The target is a bacterial Nudix hydrolase domain-containing protein.

Target sequence: MSGHAQKPFGVSVLVFIKDDQDRFLMLKRTRAPNFNCWTPLGGKVEIDEGESPHDCAVREVFEEAGMTIGTNDLHLFGMISEKNYEGEKHWLMFLFECKKTIDFHPEVMEEGHFDFFSRAEIDDLPDEELPETDRQGLWASYDKYHTRFVALKADCDPKKKLEIIVEESF

Starting minibinder sequence: MKSEVVREYEEKARALARGERVNLKALRERLAREASGEELEELKKVRREVVRALVEQGVDPQEANRRIRRA

The predicted pose of the binder on its target:
């Protein structure tokens, strides 16, 4: 039997935003994926509107953090193809560094609450509060590639050992 | 089928768009506990609708966003 419909990807962005003390803006999530974890700010691309990942990042930063940026304030430093994340769906994720700093504490939202963490504090987070893929892949990729570019694929099936592979870097 | 908390939030958010004073803090806390991920995604669309409505009324976009976030 041939498949006539593509297996769906969710398409999303993550945006790494810092304050003037080199601390990262993180969101403590209230729902899957990544329930109860600190993650970078982000959201889903509006596929039905033809939204680009850059436009999505600008929109999500405004909507979630209340911060106004333009696409020229962003550097796309990576993409991750995630297979079977939490056993639920596939994700194509785009990773951005924001060149503007944030100088205020964003308000709490239904999606979670915000706080700021130094890079070292992120490493010290309990495993229950930092996604395995973020600890093993995302933050290492940020450290090495945030001014460059990396493409990753990850098999995130919870029934398997997490496998993360660098497909390309520049 | 929307949950009661989601319906309440939507009603109050739209009242804010009409210029009424609303308090969403307790509902926001309940949504964080009770709403599904799908429901939270739908509520993002409601917040965009409210911001758009306020901007069409002449409210500055940053202020409109602040109002729905802080209500």
């Amino acid at each position: 039997m041939s498949g006539h419909a593509q297996k769906p990807f969710g398409v999303s962005v993550l945006v790494f935003i810092k304050d003037d003390q080199d601390r990262f803006l993180m969101l403590k999530r209230t729902r899957a994926p990544n329930f109860n974890c600190w993650t970078p700010l982000g959201g889903k691309v509006e596929i039905d509107e033809g939204e680009s990942p850059h436009d999505c990042a600008v929109r999500e930063v405004f909507e979630e953090a209340g911060m106004t940026i333009g696409t020229n304030d962003l550097h796309l430093f990576g993409m991750i193809s995630e297979k079977n994340y939490e056993g639920e769906k596939h994700w194509l994720m785009f990773l951005f560094e924001c060149k503007k700093t944030i100088d205020f504490h964003p308000e709490v939202m239904e999606e979670g609450h915000f706080d700021f963490f130094s890079r070292a504090e992120i490493d010290d987070l309990p495993d229950e509060e930092l996604p395995e893929t973020d600890r093993q892949g995302l933050w290492a990729s940020y450290d090495k590639y945030h001014t460059r570019f990396v493409a990753l694929k990850a098999d995130c099936d919870p029934k398997k050992k997490l496998e993360i592979i660098v497909e390309e870097s520049f | 089928m929307k949950s009661e908390v989601v319906r309440e939030y939507e009603e109050k958010a739209r009242a804010l768009a009409r210029g009424e004073r609303v308090n969403l803090k307790a509902l926001r806390e309940r949504l964080a506990r009770e709403a599904s991920g799908e429901e939270l995604e739908e509520l993002k669309k409601v917040r965009r609708e409210v911001v758009r409505a306020l901007v069409e009324q002449g409210v500055d976009p940053q202020e409109a966003n602040r109002r729905i976030r802080r209500a």

All structures and effects described here are computational predictions, and none has been confirmed by experiment.

## Trial 1

The binder receives Arg28Ser in helix 2 and Asn65His in helix 4. Arg28 forms a salt bridge with target Glu110 and packs against Met109, while Asn65 rests on target Phe62 and hydrogen-bonds to its backbone. The pair is predicted to strengthen binding greatly, and the variant becomes the parent for subsequent substitutions.

Ser28 hydrogen-bonds to target Glu110, and His65 lies against target Phe62, Glu63 and Gly66, hydrogen-bonding to their backbones. The ring's broader reach may explain the gain, although neither substitution is tested alone.

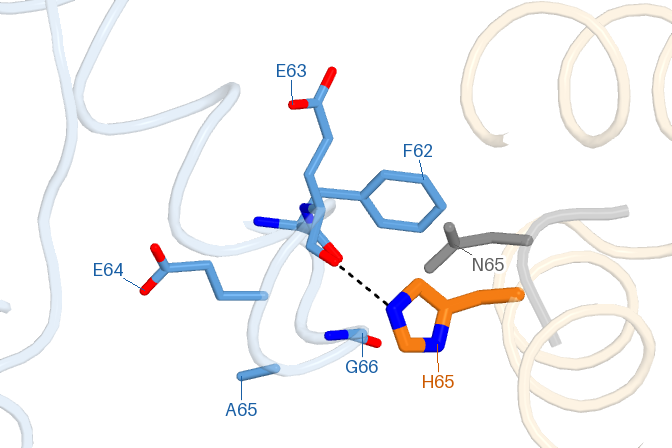
Asn65His beside target residues Phe62 to Gly66, with the old side chain gray, the new one orange and the target residues blue. Dashes in these pictures mark polar contacts in a single prediction; the text counts only contacts that most of the models share.

## Trial 2

Ala35Met alters the loop after binder helix 2, where the alanine backbone hydrogen-bonds to target Arg31. The variant is predicted to bind far worse.

Met35 keeps that bond and reaches target Glu110, but binder Ala32 and Leu40 lose their packing against target Glu110 and Arg31, respectively. In this parent, the larger side chain may unsettle its neighbors.

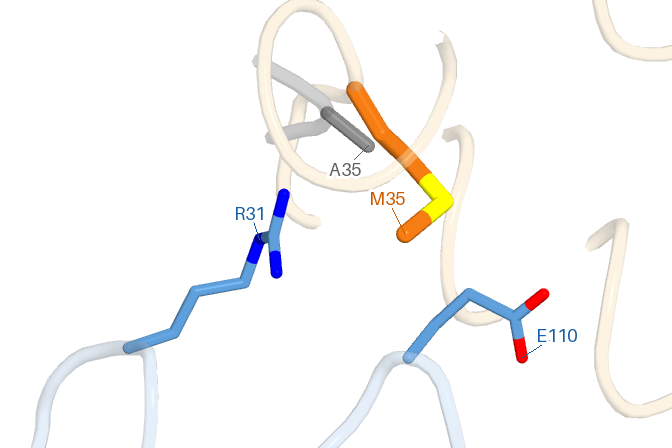
Ala35Met with target Arg31 and Glu110.

## Trial 3

Arg47Pro is combined with Arg69Leu. Arg47, in helix 3, forms salt bridges with target Glu110 and Glu111. Arg69, in helix 4, hydrogen-bonds to the backbone of target Glu63 and packs against Glu107 and Met109. These substitutions are expected to reduce affinity sharply.

The binder cannot be placed reliably, so its new contacts are unknown. Proline removes a charge and tends to break helices, making it a plausible but unproven cause.

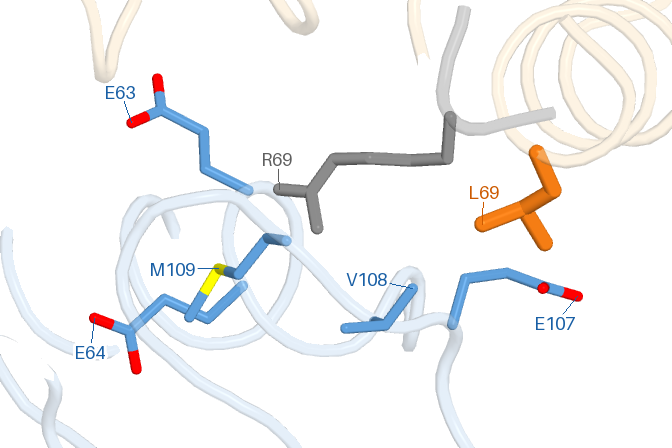
Arg69Leu, laid onto the parent's pose, with target Glu63, Glu64 and Glu107 to Met109.

## Trial 4

Leu43Asn replaces a helix 3 residue lying against target Glu110, and Arg69Asn replaces the arginine spanning target Glu63, Glu107 and Met109. Together they are predicted to weaken binding severely.

No dependable binding geometry emerges. Asparagine is short, polar and a poor helix former, so either substitution could cost packing or helix stability.

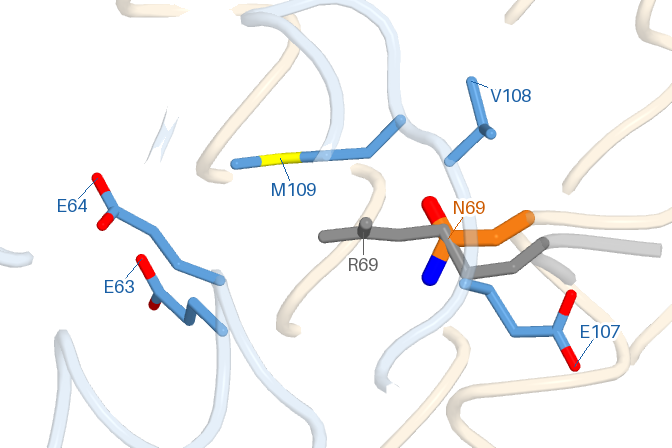
Arg69Asn with target Glu63, Glu64 and Glu107 to Met109.

## Trial 5

Leu31Tyr, in helix 2, accompanies Arg69Ile. In the parent, the Leu31 backbone hydrogen-bonds to target Arg31, and Arg69 contacts target Glu63, Glu107 and Met109. This variant is predicted to bind worse.

Tyr31 only grazes target Arg31 and Glu110, and Ile69 retains just the Glu107 contact. Binder Ala32 also leaves target Glu110. Looser contact at either site could be responsible.

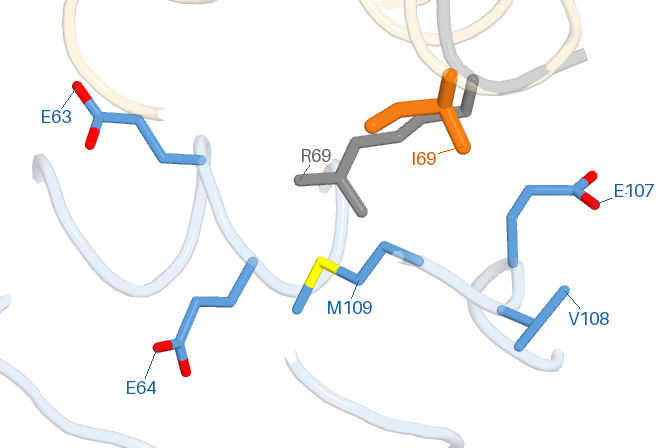
Arg69Ile near target Glu63, Glu64 and Glu107 to Met109.

## Trial 6

His65Ser replaces the ring that packs and hydrogen-bonds along target Phe62, Glu63 and Gly66. The substitution is expected to reduce affinity greatly.

The variant's placement is uncertain. Serine is probably too short to span this stretch of backbone, which suggests that His65 anchors the interface.

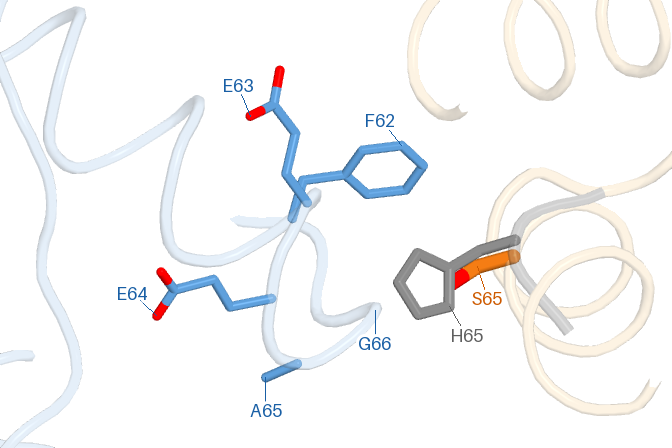
His65Ser with target residues Phe62 to Gly66.

## Trial 7

Leu43Val shortens the side chain touching target Glu110, while Arg70Leu replaces a helix 4 arginine that forms a salt bridge with target Glu107. The resulting design is predicted to bind much worse.

Val43 makes no consistent target contact, and Leu70 touches target Glu107 without pairing with its charge. Binder Arg69 also loses its packing. Either substitution may contribute, and a new salt bridge from binder Lys44 to target Glu64 apparently does not compensate.

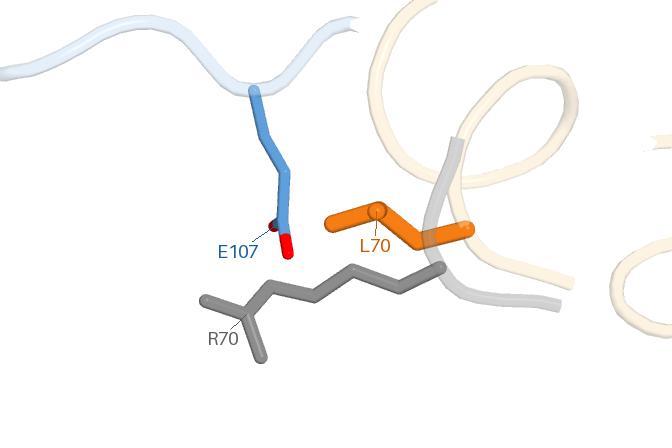
Arg70Leu with target Glu107.

## Trial 8

Leu43Arg and Arg48Met both fall in helix 3. Leu43 touches target Glu110, whereas Arg48 forms salt bridges with target Glu46 and Glu63, close to the like charge of target Arg59. The combination is predicted to weaken binding.

Arg43 gains salt bridges to target Glu110 and Glu111, and Met48 settles against target Phe62 and Glu63. These gains may not repay the loss of the Arg48 bridges and of the hydrogen bond from binder Leu31 to target Arg31.

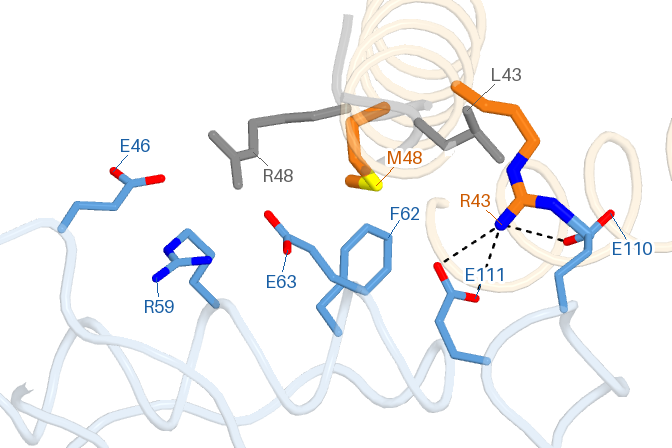
Arg48Met and Leu43Arg with target Glu46, Arg59, Phe62, Glu63, Glu110 and Glu111.

## Trial 9

Gln62His and Arg66Tyr modify helix 4, where Gln62 only brushes target Phe62 and Gly66, and Arg66 has no stable target partner. The pair is expected to reduce affinity substantially.

His62 hydrogen-bonds to the backbone of target Gly66 and packs against Phe104, and Tyr66 does likewise with target Ala65 and Glu107. However, binder His65 loses its bond to target Glu63, and binder Arg69 leaves target Glu107. The new contacts may come at the expense of more useful ones.

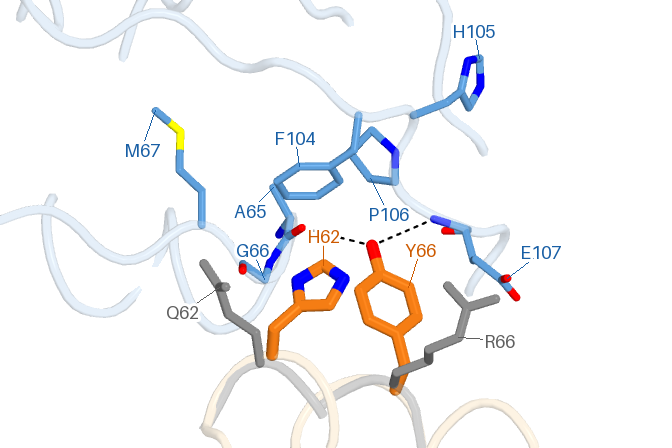
Gln62His and Arg66Tyr with target Ala65 to Met67 and Phe104 to Glu107.

## Trial 10

Tyr9Arg changes a helix 1 residue in marginal contact with target Glu110. It is predicted to weaken binding greatly.

Arg9 forms a salt bridge with that glutamate, which now packs against binder Leu31 and Leu40 instead of Leu43. The contacts do not explain so large a loss.

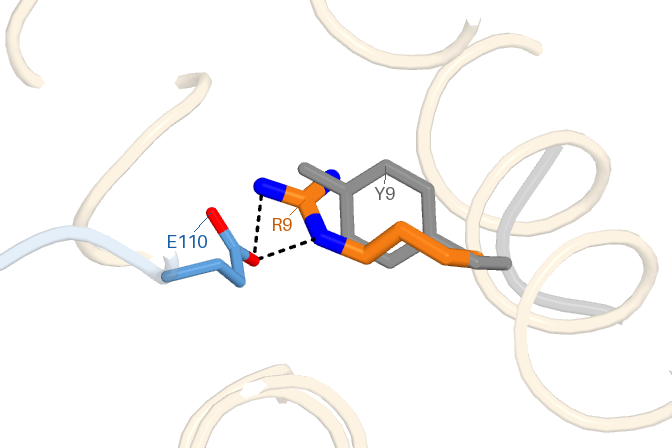
Tyr9Arg with target Glu110.

## Trial 11

Ser36Glu alters a binder loop position that has no persistent target contact. The variant is predicted to bind far worse.

No reliable pose is obtained. Repulsion between the added carboxylate and this glutamate-rich target site is one possible reason.

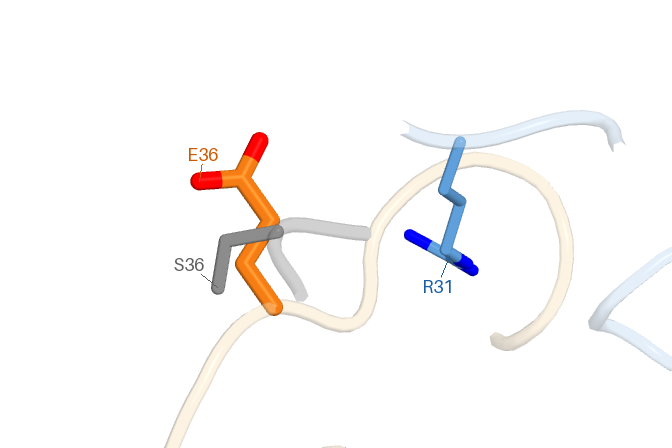
Ser36Glu with target Arg31.

## Trial 12

Leu31Lys is paired with Ser36Tyr. The Leu31 backbone hydrogen-bonds to target Arg31, while Ser36 has no regular target partner. These substitutions are expected to reduce affinity markedly.

The modelled complex is too uncertain to assign contacts. Lysine might repel target Arg31, or the loop might tolerate the loss of serine poorly, as trial 11 also allows.

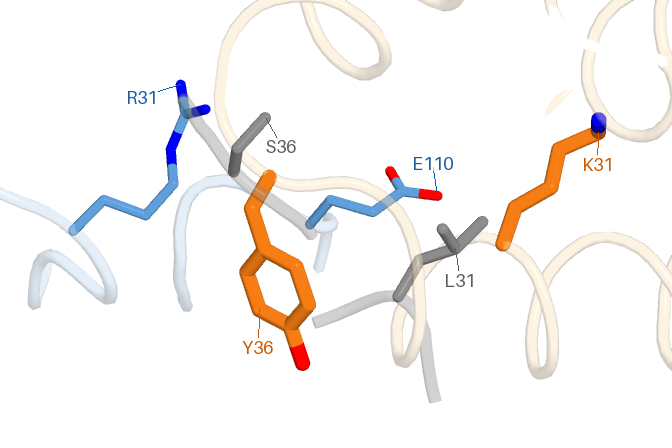
Leu31Lys and Ser36Tyr with target Arg31 and Glu110.

## Trial 13

Arg69Tyr alone replaces the arginine that bonds to the backbone of target Glu63 and lies against Glu107 and Met109. This design is predicted to bind worse.

Tyr69 packs only against target Glu63. Elsewhere, target Glu110 loses its hydrogen bond with binder Ser28 and its packing with Leu43, suggesting that the bulky ring shifts the binder.

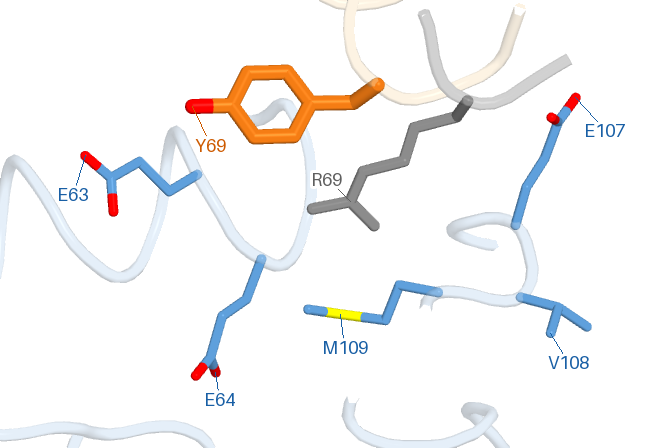
Arg69Tyr beside target Glu63, Glu64 and Glu107 to Met109.

## Trial 14

His65Asp and Arg66Lys change adjacent helix 4 residues. His65 engages target Phe62, Glu63 and Gly66, while Arg66 makes no lasting target contact. The pair is predicted to weaken binding.

Asp65 keeps only the packing against target Phe62, and Lys66 remains unengaged. As with serine, a short side chain at position 65 probably cannot reproduce the histidine's hydrogen bonds, although its effect is not isolated here.

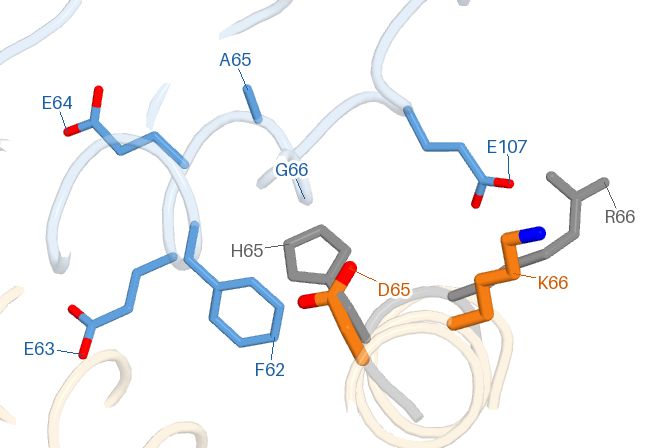
His65Asp and Arg66Lys with target Phe62 to Gly66 and Glu107.

## Trial 15

Arg69His is made in the parent from trial 1, whose Arg69 contacts target Glu63, Glu107 and Met109. The substitution is expected to enhance affinity, and this variant becomes the parent.

His69 packs against target Glu107 but lacks the hydrogen bond to Glu63. No contact is gained, so the reason is unclear. A compact polar ring may fit here more easily than arginine or tyrosine.

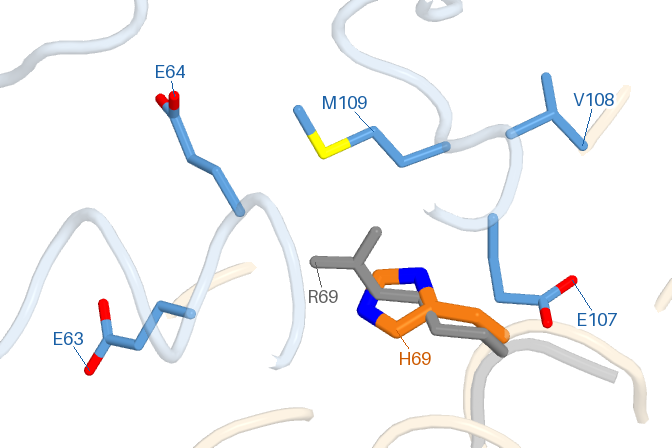
Arg69His with target Glu63, Glu64 and Glu107 to Met109.

## Trial 16

Ala35Met is now combined with Arg47Lys. The Ala35 backbone hydrogen-bonds to target Arg31, and Arg47 forms salt bridges with target Glu110 and Glu111. The variant is predicted to bind better, and both substitutions are retained.

Met35 preserves the backbone bond and packs against target Arg31, Glu110 and Glu111, while Lys47 pairs only with Glu110. Binder Leu31 and Ala32 lose their backbone bonds to target Arg31. Lysine may leave room for methionine that was missing in trial 2, although His69 also distinguishes the two variants.

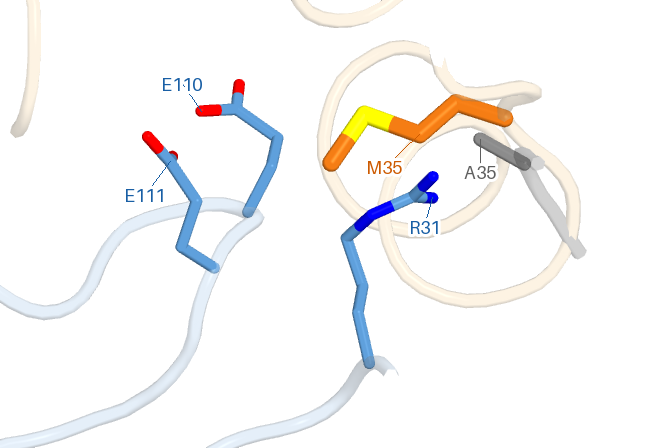
Ala35Met with target Arg31, Glu110 and Glu111.

## Final design

The best design carries Arg28Ser, Ala35Met, Arg47Lys, Asn65His and Arg69His. It is predicted to bind far better than the starting design, and its interface is modelled with confidence.

Final sequence: MKSEVVREYEEKARALARGERVNLKALSERLAREMSGEELEELKKVKREVVRALVEQGVDPQEAHRRIHRA

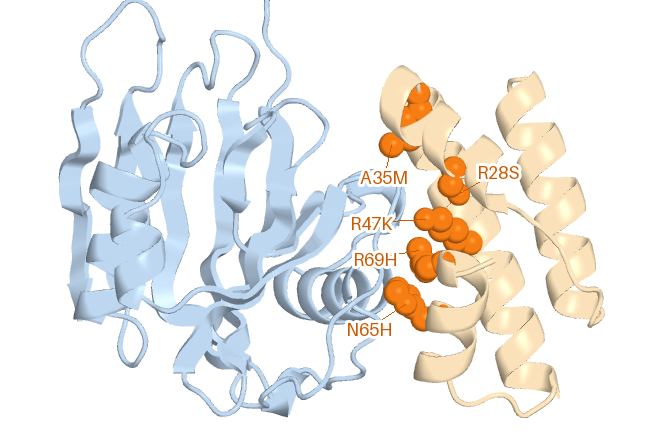
The final complex, with the target pale blue, the binder pale orange and the side chains that differ from the start as orange spheres.

## What the predictions favor

On binder helix 4, the predictions favor histidine at position 65, where it can pack and hydrogen-bond along target Phe62, Glu63 and Gly66. They also favor a compact histidine at 69 against target Glu107 and Met109, with binder Arg70 alongside to pair with Glu107.

Around target Arg31, Glu110 and Glu111, the preferred binder combines a small hydrogen-bonding Ser28, nonpolar packing from Ala32, Met35, Leu40 and Leu43, and a positive Lys47. Binder Arg48 supplies a further positive charge for target Glu46 and Glu63. Support for positions 28, 43, 47, 48 and 70 comes only from paired substitutions, and Met35 is favored only in the design that also has Lys47 and His69.

The predictions disfavor short side chains at binder position 65, tyrosine at 69, glutamate at 36 and arginine at 9, as well as the variants that remove the positive charge at 47, 48 or 70. Although the site is acidic, an added salt bridge does not by itself improve predicted binding.